# Reshaping a nanobody against a KipI family inhibitor

The target was a KipI family sensor histidine kinase inhibitor from Cocleimonas.

Target sequence: MKVVSVSENTVVVLFEQKISQQVAAQVLKLKQLIDAELADYVIDIVPSYASIHLSFNLRKINHQGFVDKLETITDIVLNAAEDDTHDGQQKLIEIPVYYGEEVGLDLHEMTESTGLSIEQIIQMHHQKTYRVFALGFSPGFAFLGSVDQPIAVPRKETPRLSVPKGSLGIAGEQTAIYPFDSPGGWNIIGRTPMNLVDYNQHPPCEFEVGDSIKFNPISKQAYLDLGGEF

Starting nanobody, numbered sequentially along the chain: QVQLVESGGGLVQAGGSLRLSCAASGSISSFKRMGWYRQAPGKQRDFLAVINKNGFAVYADSVKGRFTISRDNAKNTAYLQMNSLKVEDTAVYYCAASLKSLSPFQYWGQGTQVTVSS

Backbone model:
Amino acid sequence: MKVVSVSENTVVVLFEQKISQQVAAQVLKLKQLIDAELADYVIDIVPSYASIHLSFNLRKINHQGFVDKLETITDIVLNAAEDDTHDGQQKLIEIPVYYGEEVGLDLHEMTESTGLSIEQIIQMHHQKTYRVFALGFSPGFAFLGSVDQPIAVPRKETPRLSVPKGSLGIAGEQTAIYPFDSPGGWNIIGRTPMNLVDYNQHPPCEFEVGDSIKFNPISKQAYLDLGGEF
Amino acid sequence: QVQLVESGGGLVQAGGSLRLSCAASGSISSFKRMGWYRQAPGKQRDFLAVINKNGFAVYADSVKGRFTISRDNAKNTAYLQMNSLKVEDTAVYYCAASLKSLSPFQYWGQGTQVTVSS
């Protein structure tokens, strides 16, 4: 674990740069401790799968003073007992997904790169429960892991100019849903009719680092009945 | 060859108070951080508190409000003031210290027994 100074009011905590339950637990625990102990100083906390990006109020604390407190808090994370095999009571979010080729734009190409059938790709993806490792800068974008190796295909060399809202993608050991129409290079395998962001709520997105996500495959008719589009 | 030596343990009635001390032996720079842990028989070692060179301290929820960690930088000594002691506070109490941040504690004491009777 490292603490890296980015600017006068910004630091990054770098964990071991891999997708693992141990690293995810460390990120979650450190975020919880920062929220409990440093809230008066912190402007913003942006966790990723193996890092935490922090900005803080220079009117309340200087750079070295913040780093000294932050390093003291990390001692709890680094010196914790290593027998924690479960993350306790994190919420489980179930997301309906249609995995039809009309919306799973890369399913056919993935059969060629993996040697698996479309049905095998879909089964391997949805049978597993995923964990939120990080939230993106865009509301509702959550980085999930870990995708099983047989379907863990790399991101596309040439990204799509437009990935439809609700599209479910794979990029290496990560999976995610696009909360809005946007450009993107993830391999698209399905689409959810679920709205991930509601600006009428606080917070506007349900996802938090450490949450468990399970994808529930739905039929074409169920997708359309829930308001899904092609 | 730095050793940490805890003192101030003993028998106390529930609701009572104790103050533990942890002194470093040998010629060493002031520690960046010092901490207290405890271990009850048959249980894992529990974090209690840690304090940095500037006096910023963090506590486990189980002892927050009852225990206070402090330090004397000139003496390389840490203290743990334990108030409102409960029977479940009965344990061996360990001091820890390090010259480094973002790493495991480099030095550990042998521990001191605290026994809280009803």

All structures and effects on binding here are a prediction model's guesses, presumably sensible but never measured.

## CDR2 and the middle of CDR3

The first design changed the binder's phenylalanine 56 to isoleucine and leucine 102 to histidine. Phe56, in CDR2, had rested on the target's helical residues Lys69, Thr72 and Ile73, while Leu102, in CDR3, had touched target Lys2, Val3, Glu71 and Thr74. The pair was expected to hurt binding badly. No reliable bound structure emerged, so contacts could not explain the loss or divide the blame. The starting nanobody remained the reference, the best design so far and the base for the next substitution.

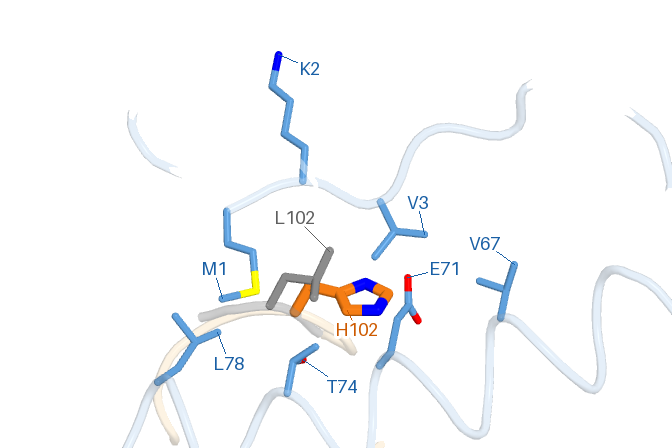
Leucine 102 to histidine, overlaid on the earlier pose near target Lys2, Val3, Glu71 and Thr74, with the old side chain gray, the new one orange and target residues blue. Dashes in these pictures mark polar contacts in a single prediction; the discussion ignores those that don't recur across predictions.

The next design changed only leucine 102 to isoleucine, where the binder's leucine spanned the target's strand at Lys2 and Val3 and its helix at Glu71 and Thr74. This was expected to hurt a great deal, and it was dropped. Ile102 reached target Met1 but lost Thr74, while binder Val50 gained contact with target Ile76. Isoleucine is the same size as leucine but branches closer to the backbone, so shape probably mattered here.

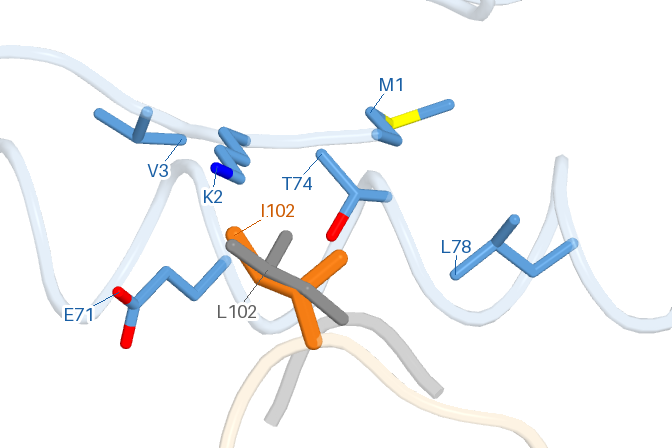
Leucine 102 to isoleucine, with target Met1, Lys2, Val3, Glu71 and Thr74.

Phenylalanine 56 to tyrosine was then paired with serine 101 to lysine. The binder's Phe56 had lain across target Lys69, Thr72 and Ile73, and its Ser101, in CDR3, had hydrogen-bonded to target Glu71. Predicted binding hardly moved, and the reference stayed. Tyr56 kept Lys69 and Thr72 but lost Ile73, while Lys101 formed a salt bridge with Glu71. Both substitutions may have been neutral, or a gain may have offset a loss.

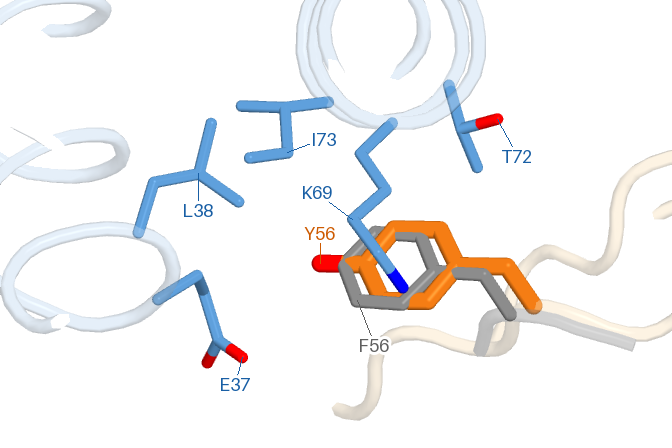
Phenylalanine 56 to tyrosine, with target Lys69, Thr72 and Ile73.

## Along the target helix from Thr72 to Asn79

Farther along CDR3 came proline 104 to leucine, at a binder position with no consistent target contact. The substitution was expected to help, and this design became the reference. Leu104 settled against target Leu78 and Asn79. The backbones of binder Leu102 and Ser103 also gained hydrogen bonds to target Asp75, and binder Val50 met target Ile76. Leucine offered more nonpolar surface, and removing proline's ring may have let the loop adjust to the helix.

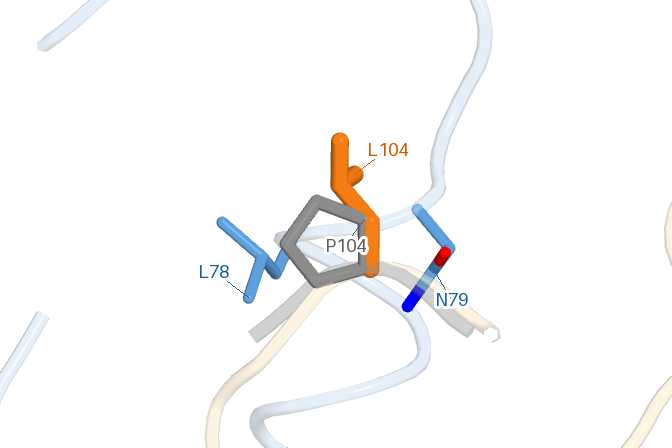
Proline 104 to leucine, with target Leu78 and Asn79.

With Leu104 in place, a design changed arginine 33 to lysine in CDR1 and valine 50 to lysine in CDR2. Arg33 had formed a salt bridge with target Asp75, and Val50 had touched target Thr72 and Ile76. Together they were expected to hurt severely, and neither was kept. The binder could not be placed with confidence. Burying a charge where valine had met a largely nonpolar patch was a plausible cause, although neither substitution was tested alone.

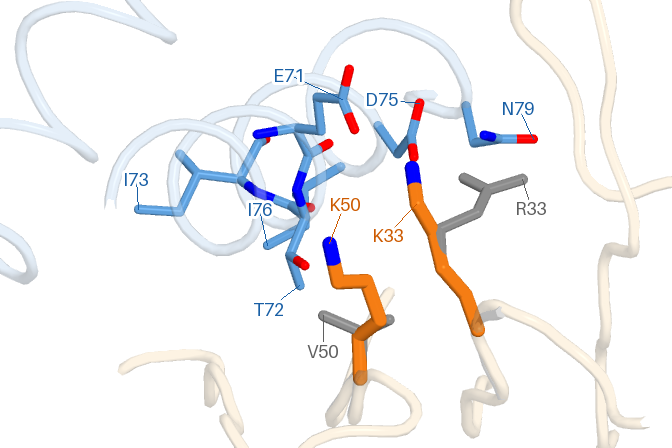
Arginine 33 to lysine and valine 50 to lysine, overlaid on the earlier pose near target Thr72, Asp75 and Ile76.

Two CDR2 neighbors changed next, valine 58 to leucine and tyrosine 59 to histidine. Val58 had sat against target Glu37 and Ile76, whereas Tyr59 had no lasting contact with the target. The expected harm to binding was large, so the reference stood. Leu58 kept both of valine's partners and added target Ile73, and His59 made no stable contact. These contacts did not explain the loss.

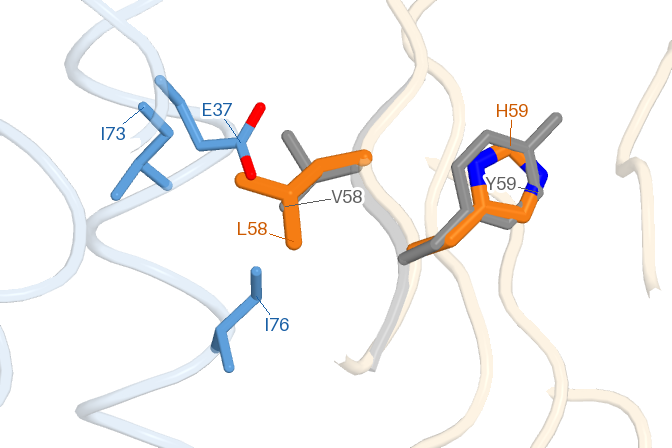
Valine 58 to leucine and tyrosine 59 to histidine, with target Glu37, Ile73 and Ile76.

Serine 98 to arginine replaced a CDR3 residue that had no regular partner on the target. It was expected to hurt considerably and was discarded. Arg98 made a salt bridge with target Asp75, but the binder shifted. Its framework residue Tyr37 gained a hydrogen bond to target Asn79, while its Asn54 lost the bond to target Asp68 and its Leu102 and Ser103 lost their backbone bonds to Asp75. Making room for the long side chain seemingly cost more than the new charge pair repaid.

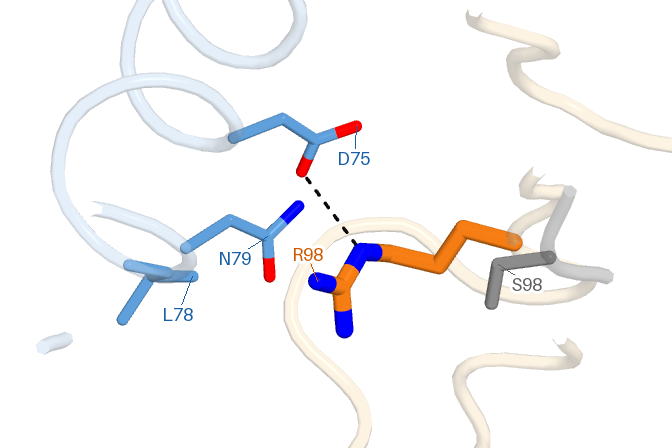
Serine 98 to arginine, with target Asp75, Leu78 and Asn79.

## CDR2 and the patch around target Leu38

Phenylalanine 56 to isoleucine then appeared on its own. In the reference, this binder ring touched target Leu38, Lys69, Thr72 and Ile73. The substitution was expected to hurt greatly and was not retained. No dependable pose was found, which showed that this change could do serious damage even without the His102 of the first design. A smaller, branched side chain probably could not cover the patch as a flat ring did.

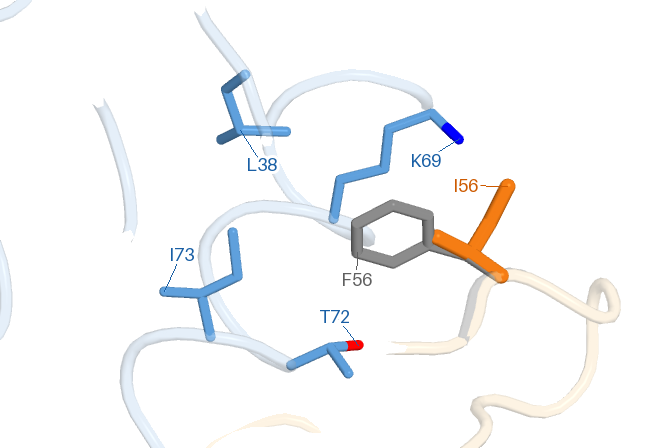
Phenylalanine 56 to isoleucine, overlaid on the earlier pose near target Leu38, Lys69, Thr72 and Ile73.

Another CDR2 design combined asparagine 54 to serine with phenylalanine 56 to tryptophan. Asn54 had hydrogen-bonded to target Asp68, next to the patch covered by Phe56. This combination was expected to help, and both substitutions joined Leu104 in the new reference. Ser54 had no persistent target contact, but Trp56 kept all of phenylalanine's partners and reached target Glu37 as well. Broader aromatic packing may have outweighed the lost hydrogen bond, though the two effects were not separated.

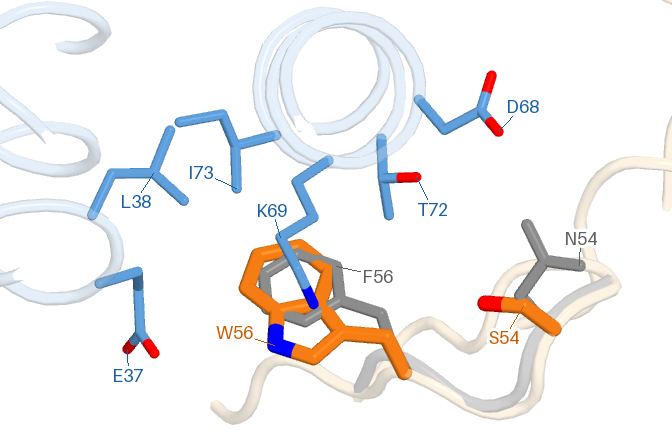
Phenylalanine 56 to tryptophan and asparagine 54 to serine, with target Glu37, Leu38, Asp68, Lys69, Thr72 and Ile73.

## CDR1 and the acidic side of the helix

The following design changed the binder's arginine 33 to glutamate and leucine 104 to threonine. By now Arg33 had salt bridges with target Glu71 and Asp75 and a hydrogen bond to Thr72, while Leu104 lay against target Leu78 and Asn79. Binding was expected to suffer heavily, and the reference was unchanged. The nanobody took a different pose, with its Glu33 bonded to target Tyr199 and its Thr104 against target His202. Repulsion from the acidic helix may have displaced it, perhaps aided by the loss of leucine's packing.

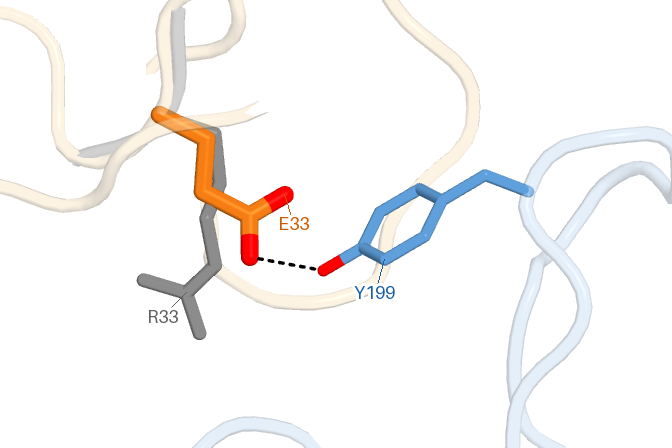
Arginine 33 to glutamate near target Tyr199, with the old binder overlaid on the new pose.

Arginine 33 to glycine was tried alongside tyrosine 59 to tryptophan. Binder Arg33 had engaged target Glu71, Thr72 and Asp75, and binder Tyr59 had only grazed target Glu37. These substitutions were expected to hurt sharply and were set aside. With no trustworthy complex to inspect, the cause stayed open: glycine might have loosened CDR1, or the bulky tryptophan might have disturbed CDR2.

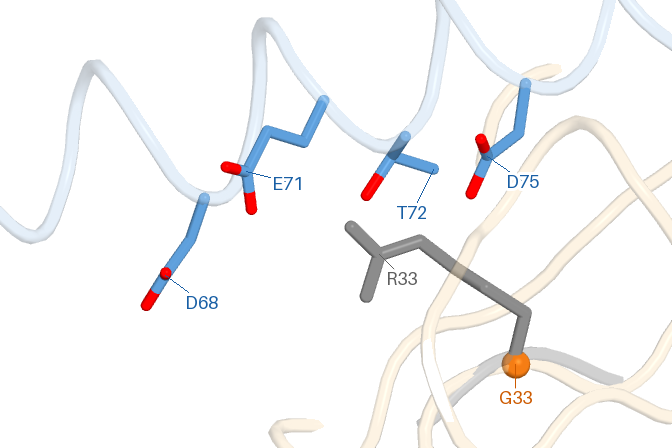
Arginine 33 to glycine, overlaid on the earlier pose near target Glu71, Thr72 and Asp75.

Next, arginine 33 to serine came with leucine 104 to proline, which restored the starting residue there. In the reference, Arg33 still held target Glu71, Thr72 and Asp75, and Leu104 still met target Leu78 and Asn79. The pair was expected to help, making this design the reference. Ser33 hydrogen-bonded to Asp75, while Pro104 only brushed Leu78 and Asn79. Binder Leu102 gained contact with target Met1, as did binder Phe105 with Asp75, although the backbone bonds from binder Leu102 and Ser103 to the helix disappeared.

Arginine's salt bridges were evidently dispensable. Since leucine had earlier beaten proline at position 104, a better fit for the compact serine was a reasonable inference, but the benefit could also have depended on the combination.

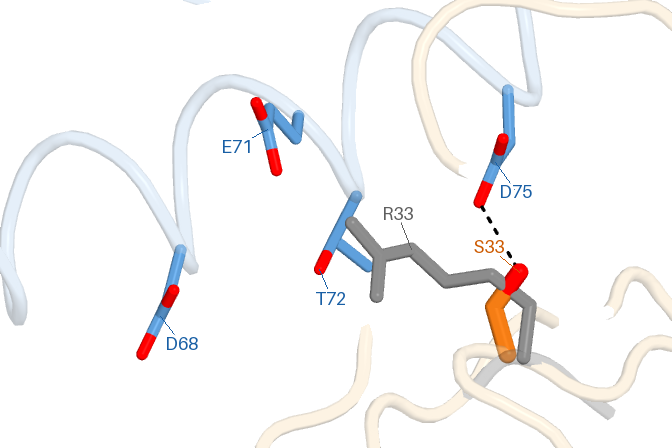
Arginine 33 to serine, with target Asp68, Glu71, Thr72 and Asp75.

## Around target Asp75 and Ile76

In CDR3, serine 103 to arginine altered a residue that had only skimmed target Asp75 and Leu78. It was expected neither to help nor to hurt, and it was not carried forward. Arg103 made the same faint contacts, suggesting that a positive charge near an acidic residue added little unless the two actually paired.

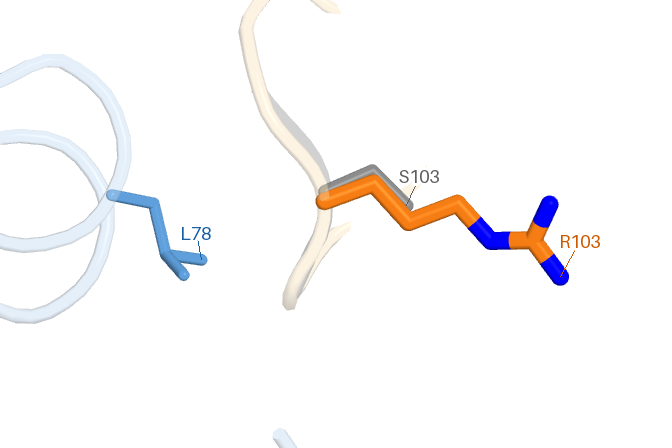
Serine 103 to arginine, with target Leu78.

Valine 58 to isoleucine was combined with serine 98 to alanine. Binder Val58 had leaned on target Glu37 and Ile76, and binder Ser98 had lightly touched target Asp75. Expected binding was about the same, so the reference held. Ile58 added contacts with target Thr72 and Ile73, while Ala98 stayed at the fringe of Asp75. These modest changes appeared to be tolerated together, but the extra contact brought no predicted gain.

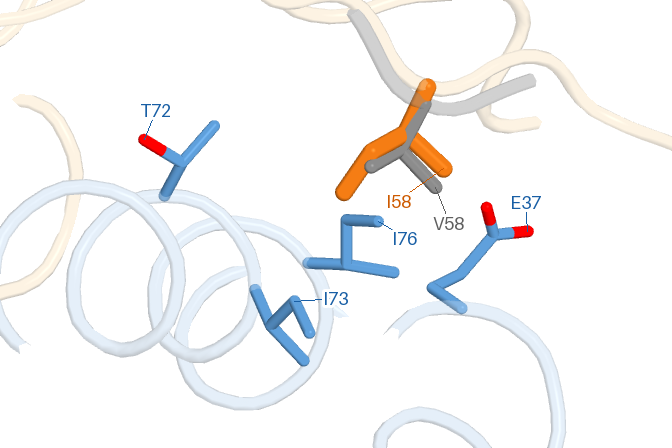
Valine 58 to isoleucine, with target Glu37, Thr72, Ile73 and Ile76.

## The whole interface

The best design overall carried arginine 33 to serine, asparagine 54 to serine and phenylalanine 56 to tryptophan, with proline back at position 104. It was predicted to bind far better than the starting nanobody, through a confidently modelled interface.

Final sequence: QVQLVESGGGLVQAGGSLRLSCAASGSISSFKSMGWYRQAPGKQRDFLAVINKSGWAVYADSVKGRFTISRDNAKNTAYLQMNSLKVEDTAVYYCAASLKSLSPFQYWGQGTQVTVSS

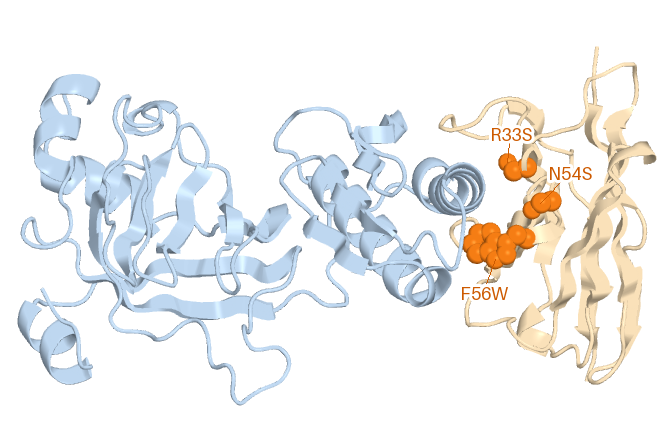
The final complex, with the target pale blue, the binder pale orange and the side chains that differ from the start as orange spheres.

The predictions favored a binder that covered the target helix from Lys69 to Asn79. In CDR2, that meant an aromatic ring at position 56, with tryptophan in the best design, compact nonpolar residues at 50 and 58 against target Ile76, and Asn52 bonded to target Thr72. In CDR3, they favored leucine at 102 between strand and helix, a polar partner for target Glu71 at 101, and Phe105 against target Asp75 and Asn79. A small hydrogen-bonding residue at binder position 33 was enough for Asp75. The framework added Phe47 on target Ile76 and a salt bridge from Lys64 to target Glu37, though these binder residues, like Asn52 and Phe105, were never varied.

The predictions disfavored isoleucine at binder position 56 or 102 and arginine at 98. Lysine at 50, leucine at 58, and lysine, glutamate or glycine at 33 were also suspect, but were seen only in paired substitutions. Overall, the modelled target preferred side chains shaped to its surface, and an added salt bridge or contact was no guarantee of better predicted binding.